# Changing a minibinder against a response regulator

The target is a response regulator from Alphaproteobacteria, possibly a single domain of it: MFAEHKRLLAIDDDVSSAELIVRIAERCRYEAFATSDSRGVMNLASALKPSILAVDICMPNLDANDLFELLAGEQYRGRILIVSGQEPKVLEETRQRALALGLDAPFALLKPLDIPSLRNILLDRDLASAA

The starting design is an 82-residue minibinder: GTIEIEVEGPEELSEEVKELARKMIKDAIEVMKNHPKKRNYLAEVEFEDKKGRFFVLVAMGRLSDSGELNLLIKVIPLPLPN

Co-folded model of the target and the binder:
Amino acid sequence: MFAEHKRLLAIDDDVSSAELIVRIAERCRYEAFATSDSRGVMNLASALKPSILAVDICMPNLDANDLFELLAGEQYRGRILIVSGQEPKVLEETRQRALALGLDAPFALLKPLDIPSLRNILLDRDLASAA
Amino acid sequence: GTIEIEVEGPEELSEEVKELARKMIKDAIEVMKNHPKKRNYLAEVEFEDKKGRFFVLVAMGRLSDSGELNLLIKVIPLPLPN
């Protein structure tokens, strides 16, 4: 039986990155899933009610800012982990837009993913308490 | 290996929704068997039944460390339009 309160959904069309996020999240005791298809993300978020959404902001069929607007409009209460292969400036600007919409986006990670950083973010007790 | 299947949703499901759930189960099992490195499965389908009711069905699959496939189908009715 799946537990909802420690669930991670990774949204990333890079299969290698998505699989890595899922494996590290599982080691951190999350139930973790990944999708490369941006078209059903809002239905998946509603069904899974993940405590963490790991969002690749470079997805070709989904503008991350549009996704953040939809999540804010649906009052998503989980945490957003922003992931990118783009420049740190673009990553920080995107994170600030999520914050401006009232979303909980305290962290962002550049690709290639730094495994210790990802693990520390996922194990942070303040993340679990803030949710 | 073994396969554990759970369907979660309203107490009463129409045969149309049950048939879609069975199809999603079959598809998930086929994908997981044909891709041995795959440890998880996620699929989503929007459905309108013949009575005009709307549903989202989500198939969530995970391969345990022991090789057991755990598959959960969530059936979520959507609000009717006003």

The site spans a target strand carrying Glu31, Phe33 and Ala34 and a helix carrying Asn43, Leu44, Ala47 and Leu48, with Arg7, Val22 and Glu26 nearby. The binder lays its β-sheet across this mixture of hydrophobic and polar side chains.

All structures and outcomes here are computed predictions, judged at the interface, rather than measurements. Each step starts from the best design so far. Changed residues always belong to the binder, and the residues they touch belong to the target.

## Step 1: Asn40→Tyr, Leu78→Met

Problem: On binder strand 2, Asn40 rests on target Phe33, while Leu78 on strand 4 has no steady partner. What do these changes do?

Solution: Predicted binding is improved, and both are kept. Tyr40 reaches target Val22, Phe33 and Ala34, and Met78 grazes Asn43. The ring probably helps by covering more hydrophobic surface, though neither change is tested alone.

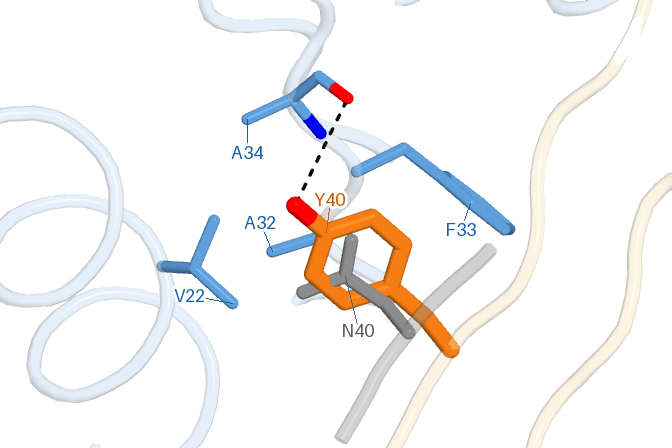
Asn40→Tyr beside target Val22, Phe33 and Ala34, with the old side chain gray, the new one orange and target residues blue. Dashes in these pictures mark polar contacts in a single prediction; some don't hold up in repeat predictions, and the text doesn't count them.

## Step 2: Tyr40→Phe, Glu44→Phe, Val56→Ala, Arg62→Leu

Problem: Tyr40 covers target Val22, Phe33 and Ala34. Glu44 hydrogen-bonds to Asn43, Val56 touches Asn43, and Arg62 lies against Glu31 and Phe33. How do four nonpolar replacements fare?

Solution: Predicted binding is greatly reduced, and no reliable pose emerges. Losing polar groups may matter, but the cause cannot be isolated.

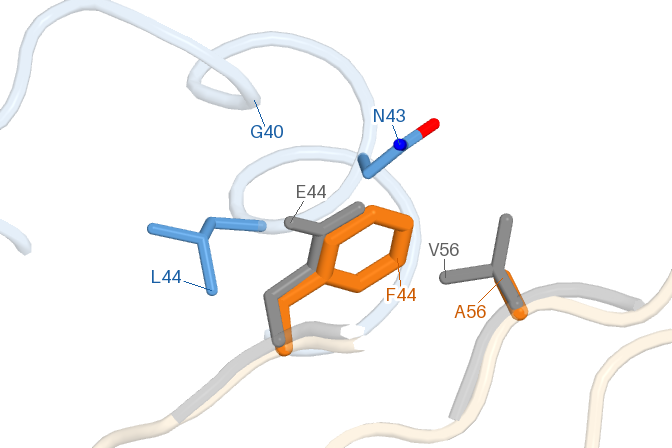
Glu44→Phe and Val56→Ala, overlaid on the earlier pose, near target Asn43 and Leu44.

## Step 3: Tyr40→Ser, Glu44→Phe, Lys51→Asn

Problem: Tyr40 covers the target's Phe33 patch, Glu44 meets Asn43 and Leu44, and loop residue Lys51 has no steady contact. What follows?

Solution: The set is computed to be strongly unfavorable, leaving the binder's placement uncertain. Giving up both the tyrosine's packing and the hydrogen bond to target Asn43 may be too costly.

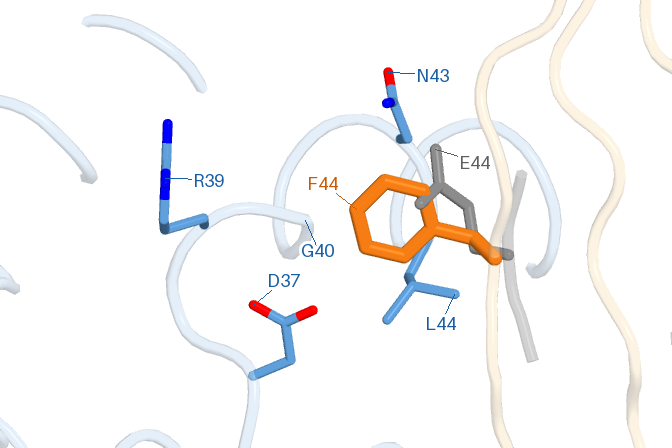
Glu44→Phe near target Gly40, Asn43 and Leu44.

## Step 4: Glu46→His, Val58→Tyr, Arg62→Gln, Ile76→Met

Problem: Glu46 hydrogen-bonds to target Asn43, Val58 and Ile76 touch Ala47, and Arg62 meets Glu31 and Phe33. How does the interface respond?

Solution: Predicted binding is sharply reduced. Tyr58 might crowd the target helix, but there is no dependable structure to confirm it.

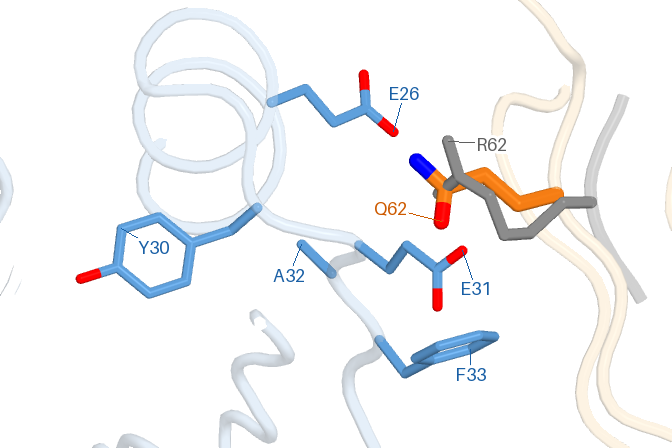
Arg62→Gln near target Glu26, Glu31 and Phe33.

## Step 5: Arg39→Lys, Val58→Phe, Arg62→Val, Ile76→Tyr

Problem: Loop residue Arg39 forms a salt bridge with target Glu26. Val58 touches Leu44 and Ala47, Arg62 meets Glu31 and Phe33, and Ile76 rests on Ala47. What is the effect?

Solution: These changes are computed to be highly unfavorable, with no clear binding arrangement. As in step 4, added bulk facing the target helix is one possible cause and losing Arg62 is another.

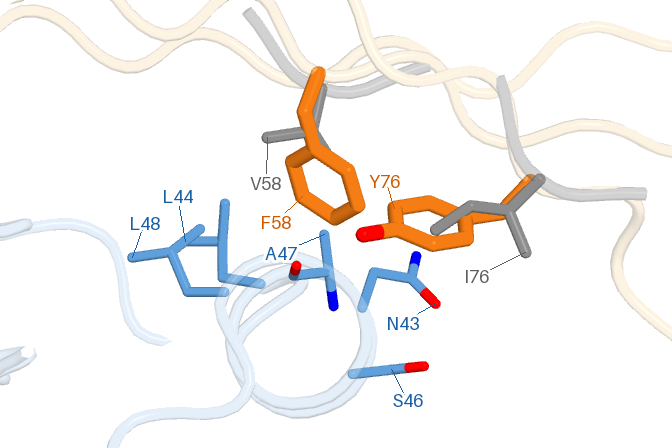
Val58→Phe and Ile76→Tyr, overlaid on the earlier pose, near target Leu44 and Ala47.

## Step 6: Glu46→Lys, Arg62→Asp, Met78→Arg

Problem: Glu46 hydrogen-bonds to target Asn43, Met78 grazes it, and Arg62 lies on Glu31 and Phe33. What does altering three charges do?

Solution: Predicted binding is greatly reduced, and the pose is unresolved. Asp62 could be repelled by target Glu31, although the other changes may contribute.

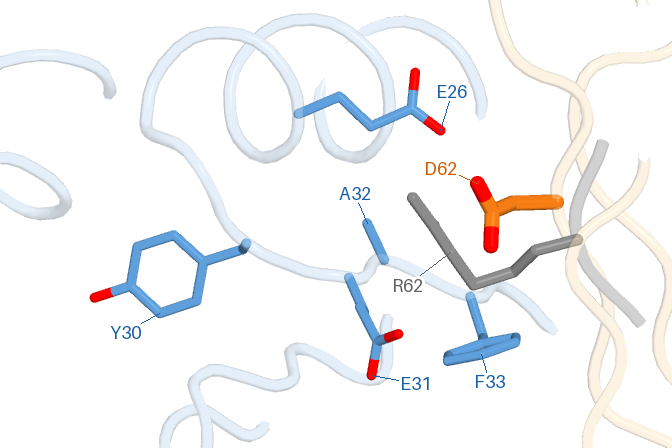
Arg62→Asp near target Glu26, Glu31 and Phe33.

## Step 7: Tyr40→Ile, Leu42→Ser

Problem: Tyr40 covers target Val22, Phe33 and Ala34, while Leu42 on the same strand touches Phe33, Leu44 and Leu48. How do smaller side chains fare?

Solution: The pair is computed to be very unfavorable. The binder shifts, with Ile40 meeting target Ala18 and Glu19 and Ser42 hydrogen-bonding to the Ala34 backbone. Binder Glu44 and Val56 lose target Asn43, and binder Glu6 approaches the like-charged target Glu31. The new contacts apparently cannot replace the hydrophobic cover over Phe33.

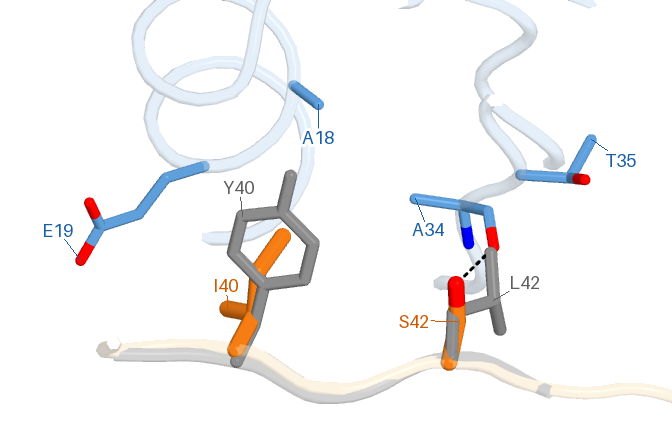
Tyr40→Ile and Leu42→Ser near target Ala18, Glu19 and Ala34, with the old binder overlaid on the new pose.

## Step 8: Glu44→Pro, Glu46→Arg

Problem: Both glutamates sit on strand 2 and hydrogen-bond to target Asn43. What happens when they are replaced?

Solution: Predicted binding is severely reduced, with no trustworthy pose. Proline lacks the backbone NH used in sheet pairing, so it may distort the strand, on top of any lost side-chain bonds.

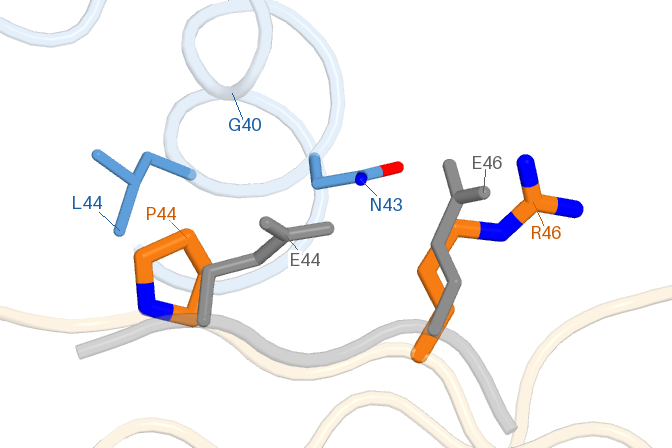
Glu44→Pro and Glu46→Arg near target Gly40, Asn43 and Leu44.

## Step 9: His35→Asn, Tyr40→Thr, Glu68→Gly, Lys74→Arg

Problem: Loop residues His35 and Glu68 lack steady partners. Tyr40 covers the target's Phe33 patch, and Lys74 hydrogen-bonds to the Ala47 backbone. Which way does the prediction move?

Solution: Predicted binding is reduced. Thr40 only skims the target, Arg74 sits near the positive target Arg7, and binder Arg62 loses Phe33. Thinner packing and charge repulsion are both plausible causes.

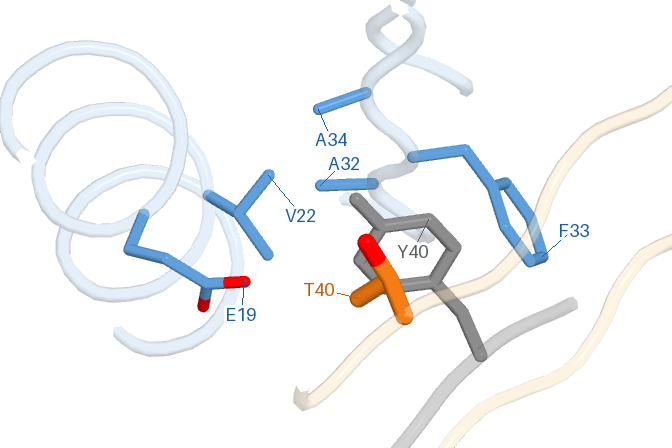
Tyr40→Thr near target Val22, Phe33 and Ala34.

## Step 10: Tyr41→Leu, Val56→Asn

Problem: Tyr41 brushes target Phe33, and Val56 on strand 3 rests against Asn43. What do leucine and asparagine do here?

Solution: The pair is computed to be unfavorable. Both new residues keep the old contacts, which therefore do not explain the result.

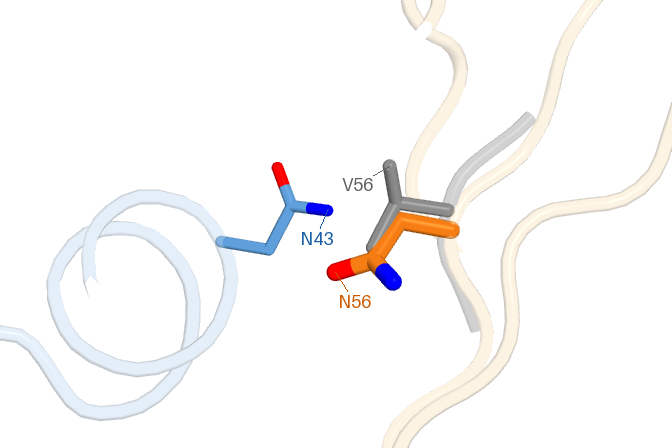
Val56→Asn beside target Asn43.

## Step 11: Tyr40→Ser, Arg53→Leu, Val56→Ile, Met60→Val

Problem: Tyr40 and Met60 both touch target Phe33, with Met60 also reaching Leu48. Val56 meets Asn43, and Arg53 has no steady contact. What results?

Solution: Predicted binding is greatly reduced, and the binder cannot be placed reliably. Shrinking two side chains around target Phe33 at once may remove too much packing.

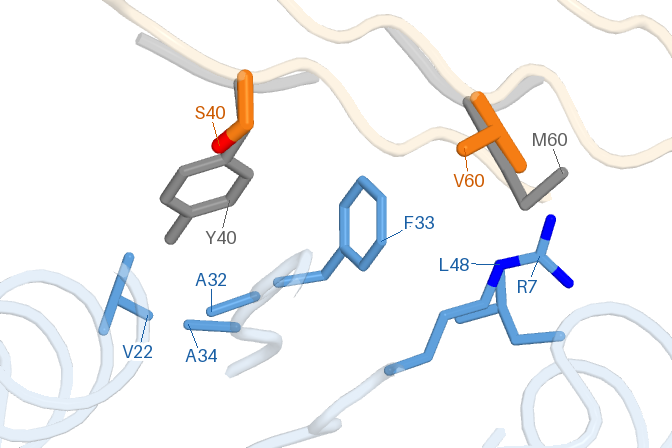
Tyr40→Ser and Met60→Val near target Val22, Phe33 and Leu48.

## Step 12: Asp27→Glu, Tyr40→Ser, Glu44→Gln, Phe47→Ile

Problem: Asp27 in the binder's helix and Phe47 on strand 2 lack steady target contacts. Tyr40 covers the target's Phe33 patch, and Glu44 meets Asn43 and Leu44. How does this set fare?

Solution: Predicted binding is essentially unchanged, and the set is not kept. Ser40 touches target Phe33 and hydrogen-bonds to the Ala32 backbone, while Gln44 bonds to Asn43 and the backbone of target Gly40. These bonds may offset the missing ring, so tyrosine is not indispensable.

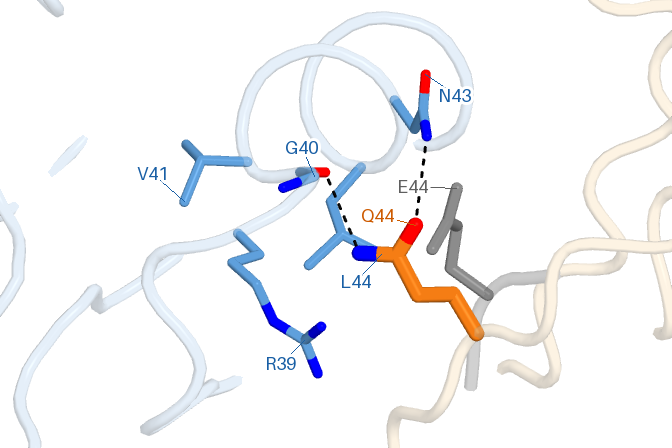
Glu44→Gln near target Gly40, Asn43 and Leu44.

## Step 13: Tyr40→Ser, Leu42→Ala, Gly61→Leu, Lys74→His

Problem: Tyr40 and Leu42 press against target Phe33, Gly61 grazes it, and Lys74 bonds to the Ala47 backbone. What is the outcome?

Solution: The combination is computed to be strongly unfavorable and gives no settled pose. As in step 7, trimming positions 40 and 42 together may uncover the hydrophobic center.

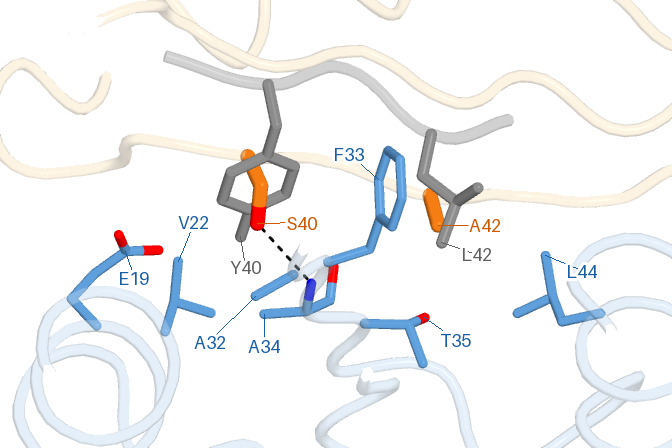
Leu42→Ala and Tyr40→Ser near target Phe33, Ala34 and Leu44.

## Step 14: Gly61→Lys, Ser66→Asp, Lys74→Tyr

Problem: Gly61 on strand 3 grazes target Phe33, loop residue Ser66 has no steady partner, and Lys74 on strand 4 bonds to the Ala47 backbone. What do these replacements bring?

Solution: Predicted binding is improved, and all three are carried forward. The pose shifts: Tyr74 lies against target Arg7, Glu31 and Phe33 and hydrogen-bonds to Glu31, which Lys61 also touches. Binder Glu8 gains a salt bridge with target Arg7, and binder Phe55 meets Asn43 and Ala47. Together these gains probably outweigh binder Glu44 losing Asn43 and binder Leu42 losing Leu48.

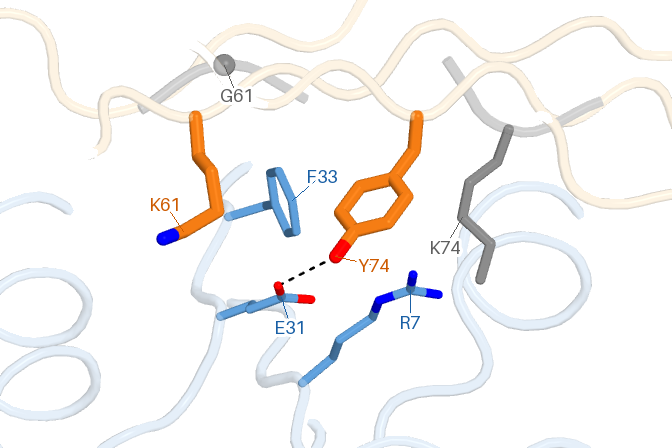
Lys74→Tyr and Gly61→Lys near target Arg7, Glu31 and Phe33, with the old binder overlaid on the new pose.

## Step 15: Glu44→Phe, Lys51→Asn, Met60→Val, Gly67→Lys

Problem: Glu44 now rests on target Leu44, Met60 brushes Phe33, and loop residues Lys51 and Gly67 lack steady contacts. How does the design respond?

Solution: The set is computed to be favorable and joins the best design so far. Phe44 lies on target Leu44 and Val60 still brushes Phe33, although binder Leu57 loses Ala47. Phe44 appeared in unfavorable sets in steps 2 and 3, but this position no longer has a hydrogen bond to sacrifice. A nonpolar ring may now suit it, though no change is isolated.

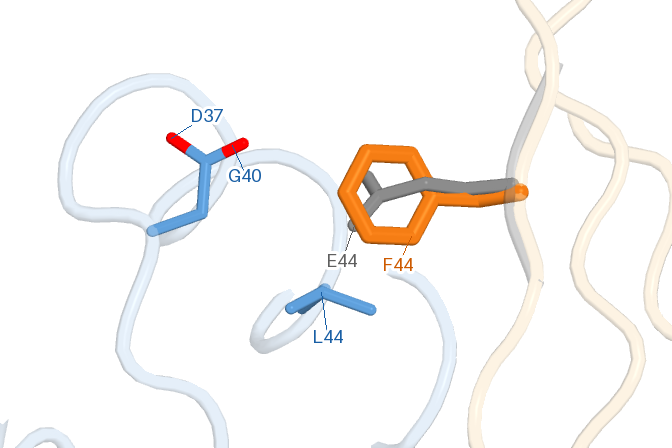
Glu44→Phe near target Asp37, Gly40 and Leu44.

## Step 16: Tyr40→Pro, Val60→Met, Pro77→Glu, Met78→Lys

Problem: Tyr40 covers the target's Phe33 patch, Val60 skims it, and Pro77 has no steady partner. Met78 now lies against Asn43, Ser46 and Ala47. What happens?

Solution: Predicted binding is sharply reduced, with no credible pose. Proline may disturb strand 2, and Lys78 may bring a charge where methionine was packed.

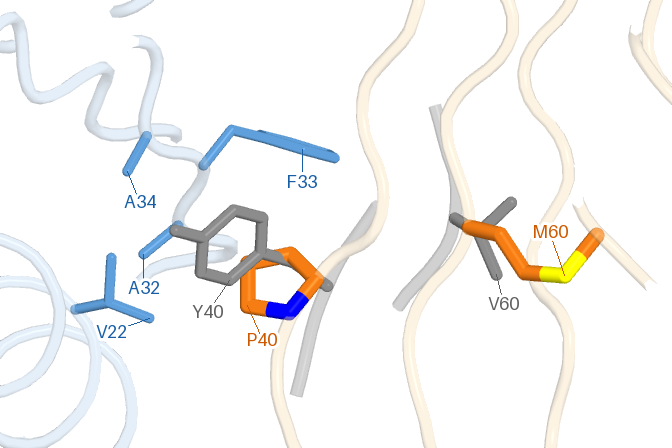
Tyr40→Pro and Val60→Met near target Val22, Phe33 and Ala34.

## Step 17: Lys37→Glu, Arg39→Asn, Ala59→Val, Met78→Leu

Problem: Lys37 grazes target Arg23, Arg39 forms a salt bridge with Glu26, Ala59 touches Phe33, and Met78 spans Asn43, Ser46 and Ala47. What is the net effect?

Solution: It is computed to be highly unfavorable. Asn39 keeps only a hydrogen bond to target Glu26, Leu78 merely brushes Asn43, and binder Glu8 and Tyr74 lose Arg7. Binder Lys61 gains a salt bridge with Glu26, apparently too little to compensate.

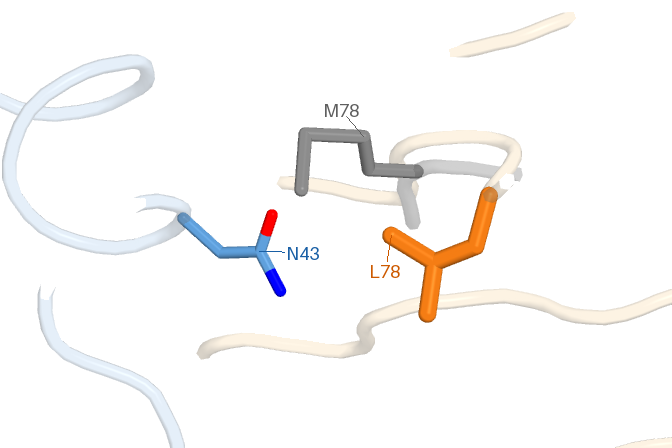
Met78→Leu beside target Asn43, with the old binder overlaid on the new pose.

## Step 18: Glu8→Lys, Phe55→His

Problem: Glu8 on strand 1 pairs with target Arg7, and Phe55 on strand 3 covers Asn43, Leu44 and Ala47. How do lysine and histidine compare?

Solution: Predicted binding is greatly reduced, and the placement becomes uncertain. Lys8 would likely repel target Arg7, while the more polar histidine may cover the helix less well.

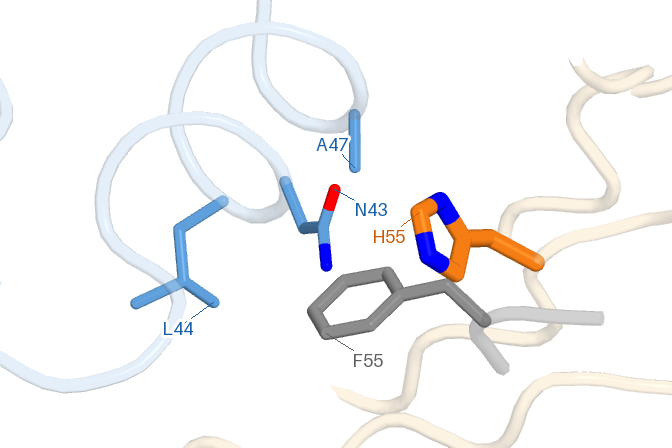
Phe55→His near target Asn43, Leu44 and Ala47.

## The final design

The best design overall comes from step 15 and combines the changes of steps 1, 14 and 15. Its predicted binding is greatly improved over the start, and its interface is modelled with confidence.

Final sequence: GTIEIEVEGPEELSEEVKELARKMIKDAIEVMKNHPKKRYYLAFVEFEDKNGRFFVLVAVKRLSDDKELNLLIYVIPMPLPN

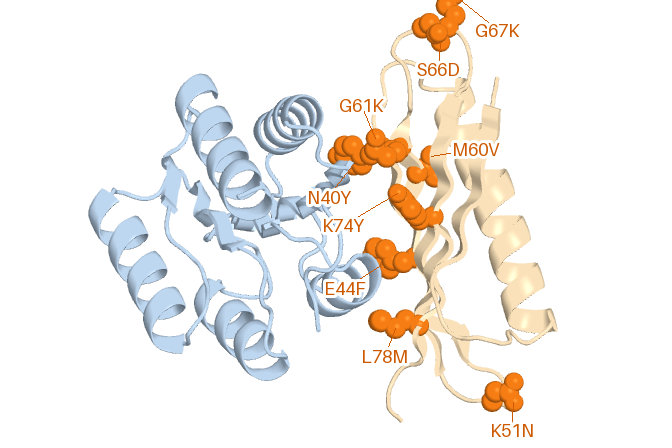
The final complex, with the target pale blue, the binder pale orange and side chains that differ from the start as orange spheres.

## What this target wants

The predictions favor hydrophobic cover over target Phe33 and the neighboring helix. Binder Tyr40, Leu42, Ala59 and Tyr74 surround Phe33, with aromatic rings at 40 and 74 reaching several residues each. Nonpolar binder residues Phe44, Phe55, Leu57, Ile76 and Met78 cover the target helix from Asn43 to Leu48.

At the rim, the predictions favor complementary polar groups: an acid at binder position 8 for target Arg7, arginine at 39 for target Glu26, and Tyr74 and Lys61 beside target Glu31.

They argue against shrinking binder positions 40 and 42 together, putting proline in strand 2, placing positive charge near target Arg7 and, in the earlier pose, large rings at binder position 58. These lessons all come from combined changes and depend on the pose, so a side chain rejected once can be worth trying again after the binder shifts.